# Side-chain swaps in a minibinder against a Crinkler domain protein

The target was the Crinkler effector protein N-terminal domain-containing protein from Jimgerdemannia flammicorona.

Target sequence: MNAINLNCLTFGDPVDRIFPVKVARTETVGELRKLIKKEKDPLFNNIPADELLLWLVSLPANDTALKNLSLENKLNPVDEIGEIVGDTSLNKKHVHIIVQLPKYYVPPSAMTPSTLSPSSIEGICV

Starting binder sequence: SFEALLGASLPELDRLYRRFLDEFGEMNARVWKLEKAGQMTPEVEREWLAEVARAAIRYRRFEILFAIARARQ

This is the structural model for those sequences.
């Protein structure tokens, strides 16, 4: 089995919106973008796949870690998943991929009661 | 209106929900194009934020309507 499950989360979403995406190690980040769009259908339907920015992270799946999130390791669309994750087994209790949408593509699901706090709304207003 | 939809079927709710998401997504795409073109204004951004807030309310109403419709099956 050369497929792996990646725990994905849209930037700005709370932990209960983590969604798994199964992808082969031989697939590219570009294919992962397409799989993410499919998994989130119809929420990302109007976003071209090349407008999704993916960031490699290793975060515990909790609200405190998300508040301190710093996006540092941007993934290149041509890189293979196996190259990115390497031989290290992934922590199944972590978020692995942060999906960043273009500035004005905030999905309505990011507007849950827990995400409508003043700080969350300020982040959308950038 | 929310009350008008309390009796709506799951297929009708799904159609309306997808239309809502398409309309909201098209608005977001237009605003992003203005930003990329350097044509954003504070007024357009304020209007966009208001629409985001309204969309959040509409999204929550759809969640409730789907829950009600599923309970009737």
């Amino acid at each position: 089995m050369n497929a792996i499950n990646l725990n994905c989360l849209t930037f700005g979403d709370p932990v209960d919106r983590i969604f798994p995406v199964k992808v082969a190690r031989t697939e590219t980040v570009g294919e992962l973008r397409k799989l993410i769009k499919k998994e989130k259908d119809p929420l990302f339907n109007n976003i071209p796949a090349d407008e999704l920015l993916l960031w490699l992270v290793s975060l515990p799946a909790n609200d405190t870690a998300l508040k301190n999130l710093s996006l540092e390791n941007k993934l290149n669309p041509v890189d293979e998943i196996g190259e990115i994750v390497g031989d290290t087994s992934l922590n199944k209790k972590h978020v692995h991929i942060i999906v960043q949408l273009p500035k004005y593509y905030v999905p309505p699901s990011a507007m849950t009661p827990s995400t409508l706090s003043p700080s969350s709304i300020e982040g959308i207003c950038v | 209106s929310f009350e008008a939809l309390l009796g709506a079927s799951l297929p009708e709710l799904d159609r309306l929900y997808r239309r809502f998401l398409d309309e909201f997504g098209e608005m977001n795409a237009r605003v992003w194009k203005l930003e990329k073109a350097g044509q954003m204004t504070p007024e357009v951004e304020r209007e966009w934020l208001a629409e985001v807030a309204r969309a959040a309310i509409r999204y929550r109403r759809f969640e409730i309507l789907f829950a009600i419709a599923r309970a009737r099956q």

Every structure and binding outcome described here was predicted by computation rather than measured.

## 1. Phenylalanine 24 to methionine

Swapping phenylalanine 24 to methionine, in helix 2, made for a worse predicted binder than the starting design, which served as the first reference. Phe24 had rested against target Pro108, whereas the candidate could not be placed reliably. Aromatic rings stack well on proline, and a flexible methionine probably made a poor substitute.

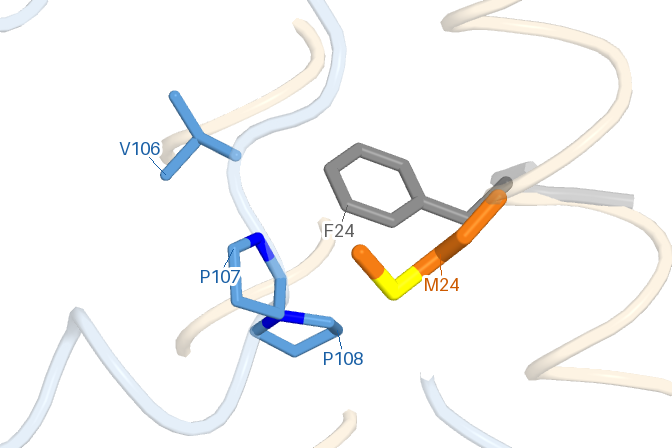
Phenylalanine 24 to methionine, overlaid on the reference pose, with the old side chain gray, the new one orange and target Val106, Pro107 and Pro108 blue. The close-ups each come from a single predicted structure, whose polar contacts are dashed; the description keeps to bonds found in a majority of the models.

## 2. Phenylalanine 24 to arginine

Compared with the reference, the binder carrying phenylalanine 24 to arginine showed a loss of predicted affinity. No dependable binding geometry emerged. Together with the methionine result, this suggested that target Pro108 preferred a flat ring to a flexible chain, charged or not, and Phe24 was retained.

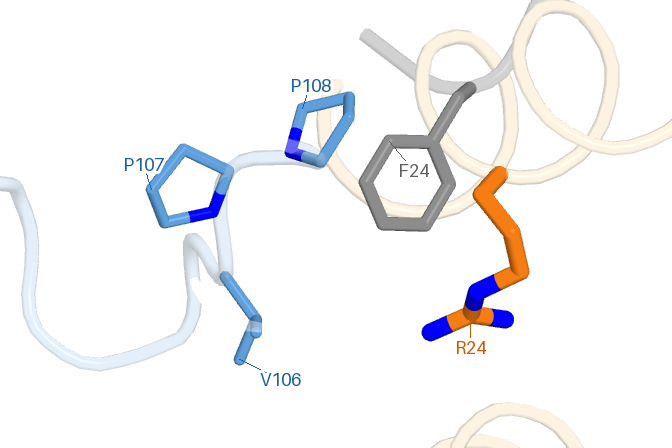
Phenylalanine 24 to arginine, beside target Val106, Pro107 and Pro108.

## 3. Alanine 55 to methionine

For alanine 55 to methionine, in helix 3, binding was expected to fall. Ala55 had only grazed target Pro108, and the candidate's placement was uncertain, so the contacts did not explain the loss. The swap was dropped.

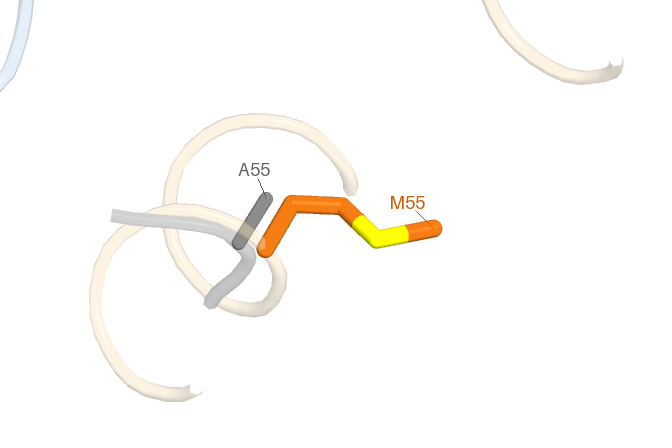
Alanine 55 to methionine, overlaid on the reference pose, with no target residue near enough to draw.

## 4. Asparagine 28 to glutamine

With asparagine 28 changed to glutamine in helix 2, predicted binding was far better. Both amides lay against target Tyr104 and Tyr105, but the hydrogen bond to the target backbone moved from Tyr104 to Val106. Binder Trp48 took up a bond to the Tyr104 backbone, so glutamine's extra methylene may have let the binder satisfy both sites.

Binder Asp22 also gained a hydrogen bond to target Asn45, and binder Glu45 settled against target Tyr104, while binder Phe20 and Ala29 lost their packing with target Pro108 and Tyr105, respectively. This candidate became the reference.

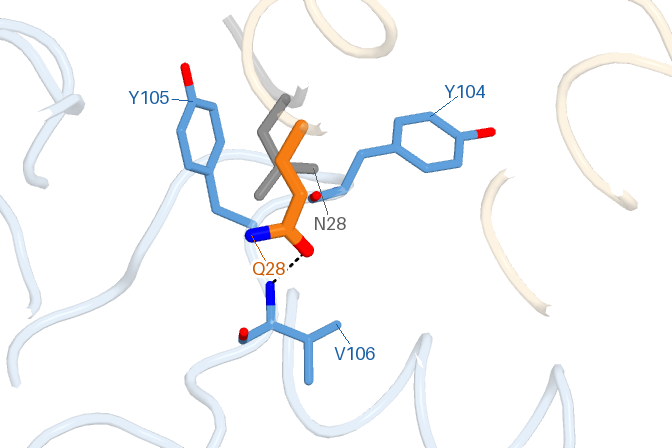
Asparagine 28 to glutamine, beside target Tyr104, Tyr105 and Val106.

## 5. Tryptophan 32 to arginine

Swapping tryptophan 32 to arginine, in helix 2, made for a far worse predicted binder. Trp32 had covered target Pro102, Lys103 and Tyr105, a surface that presumably suited a broad indole better than a narrow, charged chain. The candidate gave no convincing complex and was set aside.

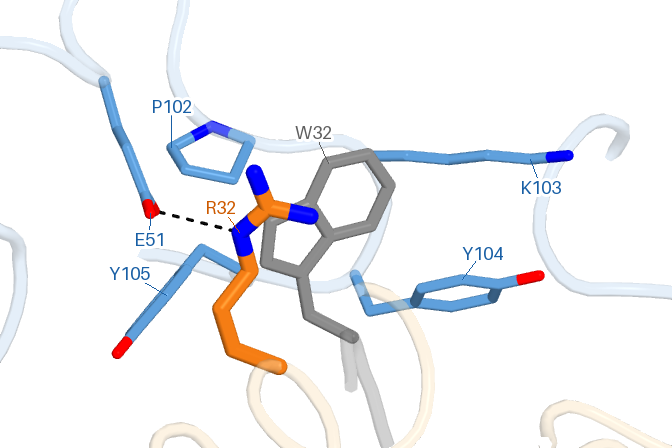
Tryptophan 32 to arginine, with target Glu51 and Pro102 through Tyr105.

## 6. Leucine 21 to histidine

Relative to the reference, the binder carrying leucine 21 to histidine in helix 2 showed a large loss of predicted affinity. Leu21 had sat against target Pro42 and Leu43, and a rigid, polar ring may have fitted this nonpolar patch badly. The candidate's pose was unresolved, and the reference stood.

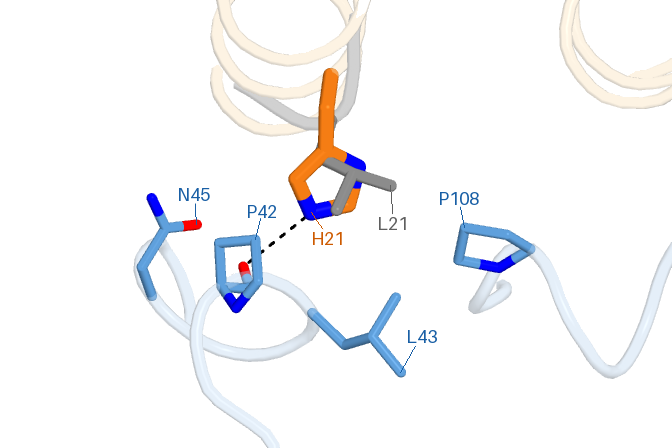
Leucine 21 to histidine, with target Pro42, Leu43, Asn45 and Pro108.

## 7. Arginine 60 to alanine

For arginine 60 to alanine, in helix 3, binding was expected to fall sharply. Arg60 had made only glancing contact with target Met111 and Thr112, yet the binder could not be positioned with confidence without it. Those light contacts did not account for so large an effect. Arg60 was kept.

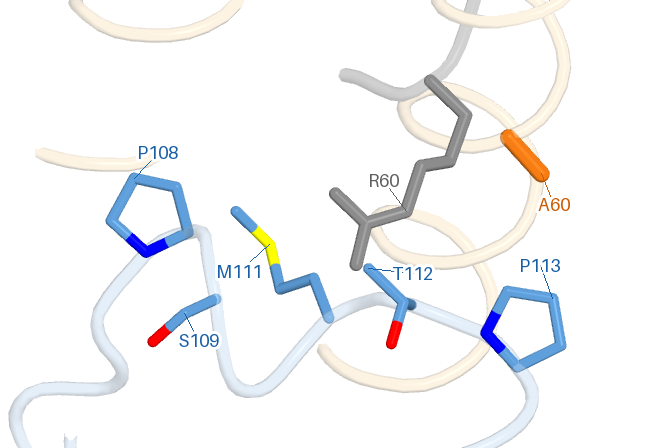
Arginine 60 to alanine, with target Pro108, Ser109, Met111, Thr112 and Pro113.

## 8. Alanine 29 to leucine and glutamate 45 to aspartate

With alanine 29 changed to leucine and glutamate 45 to aspartate, modelled binding was far poorer. Ala29, in helix 2, had brushed target Tyr105, while Glu45, in helix 3, had packed against and hydrogen-bonded to target Tyr104. Leucine may have crowded its site or aspartate fallen short, but the effects could not be separated. No reliable complex emerged, and neither swap was kept.

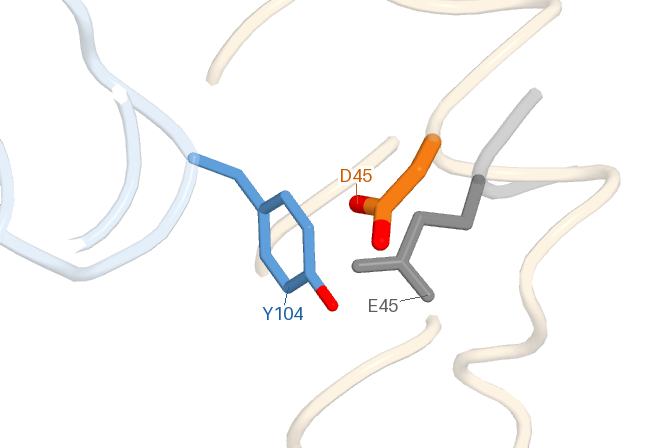
Glutamate 45 to aspartate, overlaid on the reference pose beside target Tyr104.

## 9. Aspartate 22 to glutamine and alanine 53 to glutamine

Swapping aspartate 22 to glutamine and alanine 53 to glutamine made for a better predicted binder. In helix 2, position 22 gave up its hydrogen bond to target Asn45 and merely skimmed the surface. In helix 3, Gln53 hydrogen-bonded to the backbone of target Leu116, a residue alanine had scarcely reached.

Binder Trp48 gained packing with target Cys125 and binder Tyr59 a hydrogen bond to target Arg17, while binder Leu21 lost its packing with target Leu43. The new contacts plausibly outweighed the losses, though neither swap was tested alone. Both entered the reference.

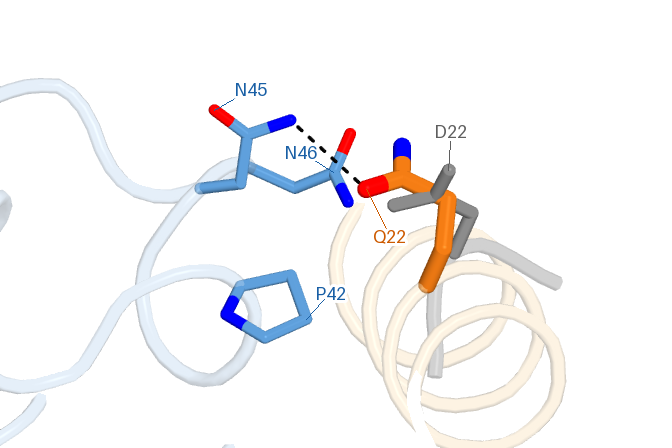
Aspartate 22 to glutamine, beside target Pro42, Asn45 and Asn46.

## 10. Lysine 36 to threonine and tyrosine 59 to methionine

Compared with the reference, the binder carrying lysine 36 to threonine and tyrosine 59 to methionine showed a steep loss of computed affinity. Lys36, in helix 2, had formed a salt bridge with target Glu51. Tyr59, in helix 3, had bonded to target Arg17 and leaned on target Pro108 and Ser109. Losing the charge, the phenol ring or both could explain why no credible pose remained. Both swaps were discarded.

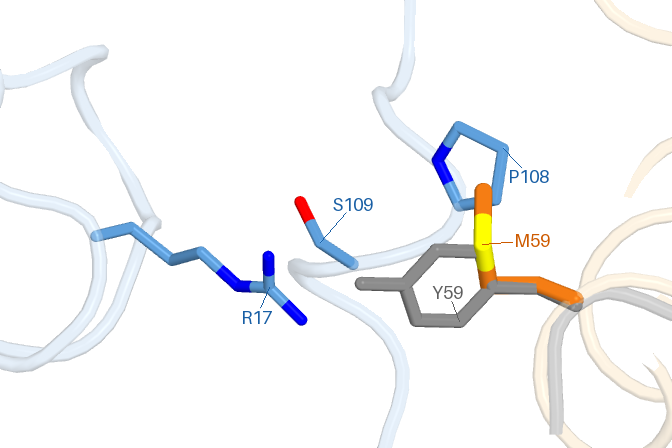
Tyrosine 59 to methionine, overlaid on the reference pose with target Arg17, Pro108 and Ser109.

## 11. Glutamine 28 to arginine

For glutamine 28 to arginine, binding was expected to drop heavily. Gln28 had fitted against target Tyr104 and Tyr105 while bonding to the Val106 backbone. Arginine, longer and lacking a side-chain hydrogen-bond acceptor, probably could not reproduce that fit. The candidate's placement was unreliable, and Gln28 stayed.

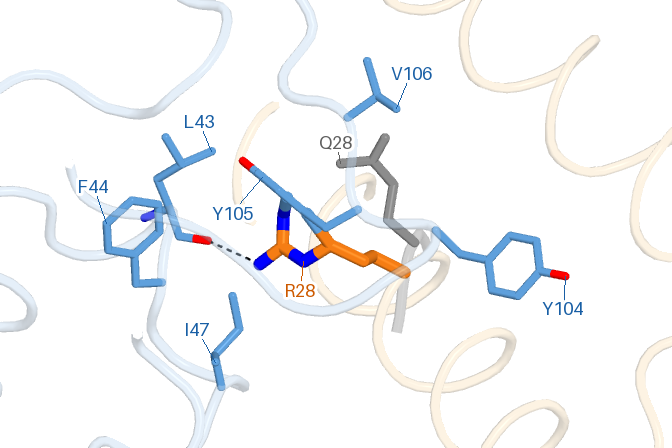
Glutamine 28 to arginine, with target Leu43, Phe44, Ile47 and Tyr104 through Val106.

## 12. Arginine 18 to aspartate

With arginine 18 changed to aspartate in helix 2, predicted binding was much poorer. Arg18 had formed a salt bridge with target Asp41 and lain along target Pro42. Reversing the charge likely turned attraction into repulsion. The candidate had no well-defined pose and was not carried forward.

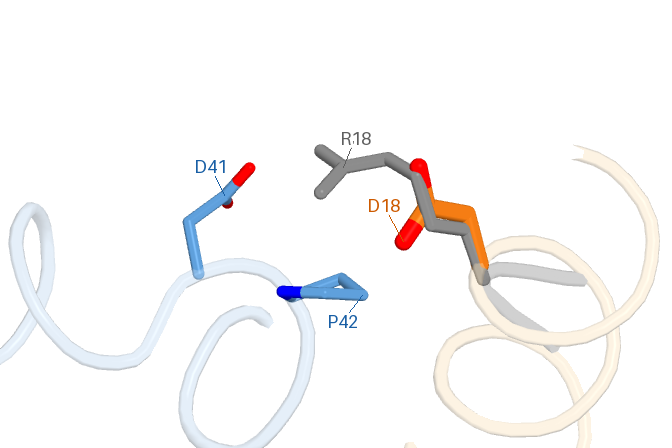
Arginine 18 to aspartate, overlaid on the reference pose with target Asp41 and Pro42.

## 13. Glutamine 28 to asparagine and tryptophan 32 to arginine

Swapping glutamine 28 to asparagine and tryptophan 32 to arginine made for a far worse modelled binder. Asn28 still touched target Tyr104 and Tyr105 but lacked the bond to the Val106 backbone. Arg32 replaced tryptophan's hydrogen bond to target Glu51 with a salt bridge, but lost the packing with target Lys103.

Binder Trp48 also lost its backbone bond to target Tyr104 and its contact with target Cys125. The salt bridge apparently could not compensate, even with binder Glu45 no longer near the like charge of target Glu122. The reference was unchanged.

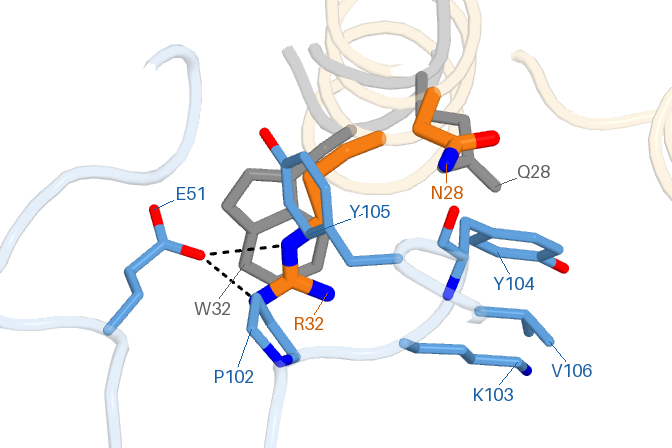
Glutamine 28 to asparagine and tryptophan 32 to arginine, with target Glu51 and Pro102 through Val106.

## 14. Leucine 21 to alanine

Relative to the reference, the binder carrying leucine 21 to alanine showed a gain in predicted affinity. Leu21 had by then packed only against target Pro42, whereas Ala21 met both Pro42 and Leu43, as did binder Tyr17. A small nonpolar residue may have let helix 2 sit closer, consistent with the poor result for bulkier histidine. The swap was adopted.

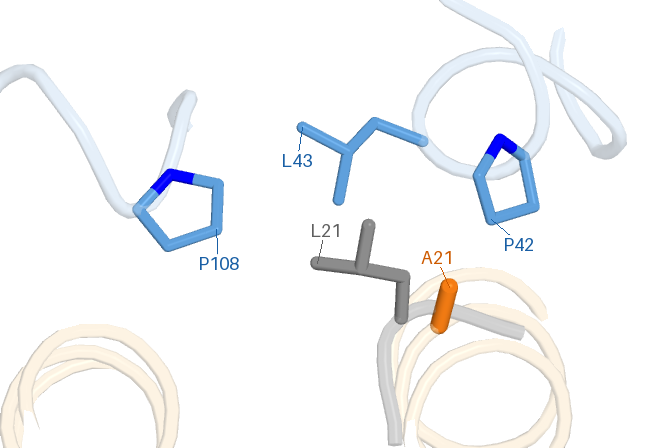
Leucine 21 to alanine, beside target Pro42, Leu43 and Pro108.

## 15. Alanine 56 to valine and phenylalanine 66 to leucine

For alanine 56 to valine with phenylalanine 66 to leucine, both in helix 3, binding was expected to rise. Val56 kept alanine's contact with target Met111 and added Thr112 and Leu116. Binder Ile57 gained packing with target Pro113, and binder Arg60 bonded to the backbone of target Ser109. Neither residue at position 66 touched the target consistently, so fuller packing around Val56 was a plausible cause, although it was not isolated. Both swaps joined the reference.

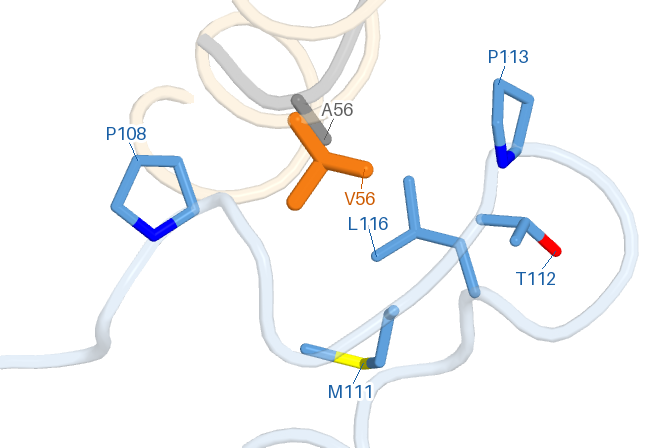
Alanine 56 to valine, with target Pro108, Met111, Thr112, Pro113 and Leu116.

## 16. Glycine 25 to serine

With glycine 25 changed to serine in helix 2, computed binding was far poorer. Gly25 had hardly contacted target Asn46 and Tyr105. Ser25 pressed against Asn46 and hydrogen-bonded to it, but binder Ala21 lost its packing with target Leu43, and binder Arg60 its bond to target Ser109. Even this small side chain may have wedged the surfaces apart, and it was not kept.

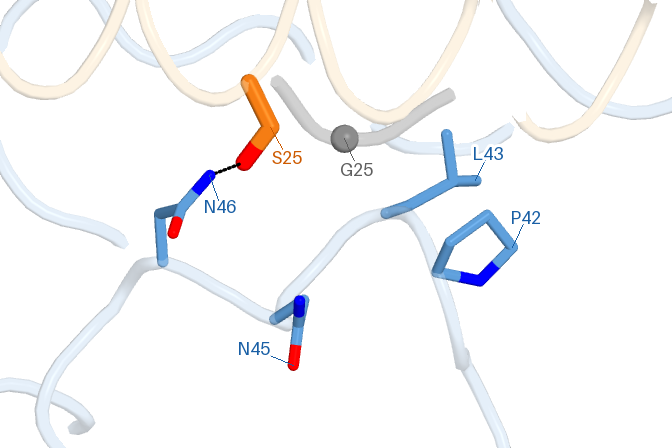
Glycine 25 to serine, with target Pro42, Leu43, Asn45 and Asn46.

## Final design and target preferences

Candidate 15 was the best overall and was predicted to bind far better than the starting design. It carried Ala21, Gln22, Gln28, Gln53, Val56 and Leu66.

Final binder sequence: SFEALLGASLPELDRLYRRFAQEFGEMQARVWKLEKAGQMTPEVEREWLAEVQRAVIRYRRFEILLAIARARQ

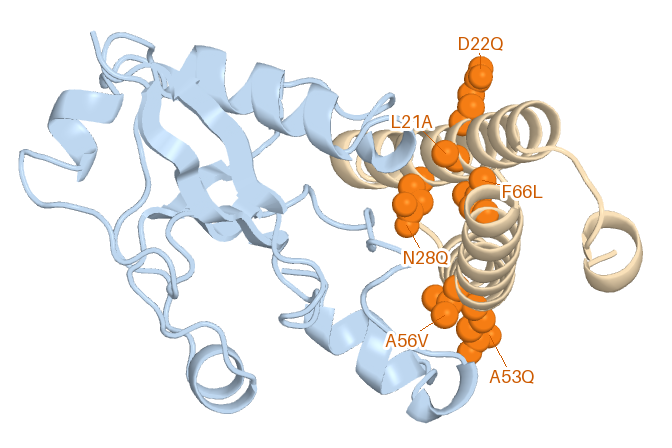
The final complex, with the target pale blue, the binder pale orange and side chains differing from the start as orange spheres.

The predictions favored a binder that gripped the target loop from Pro102 to Pro108 with aromatic side chains at positions 24, 32, 48 and 59, and with a glutamine at 28 that reached the backbone. Complementary charges surrounded this core, with binder Arg18, Glu35, Lys36 and Glu63 pairing with target Asp41, Lys103, Glu51 and Arg17, respectively. Of these positions, only 18, 24, 28 and 32 were tested singly.

Small residues were favored opposite target Pro42 to Asn46, namely alanine at binder position 21 and glycine at 25. Near target Met111 to Leu116, the predictions favored keeping binder Arg60 and, on the evidence of paired swaps, glutamine at 53 and valine at 56. They disfavored flexible chains in place of the rings at 24 and 32, an acid at 18, arginine at 28, and bulk or polarity at 21 and 25. A new hydrogen bond or salt bridge did not by itself ensure better predicted binding.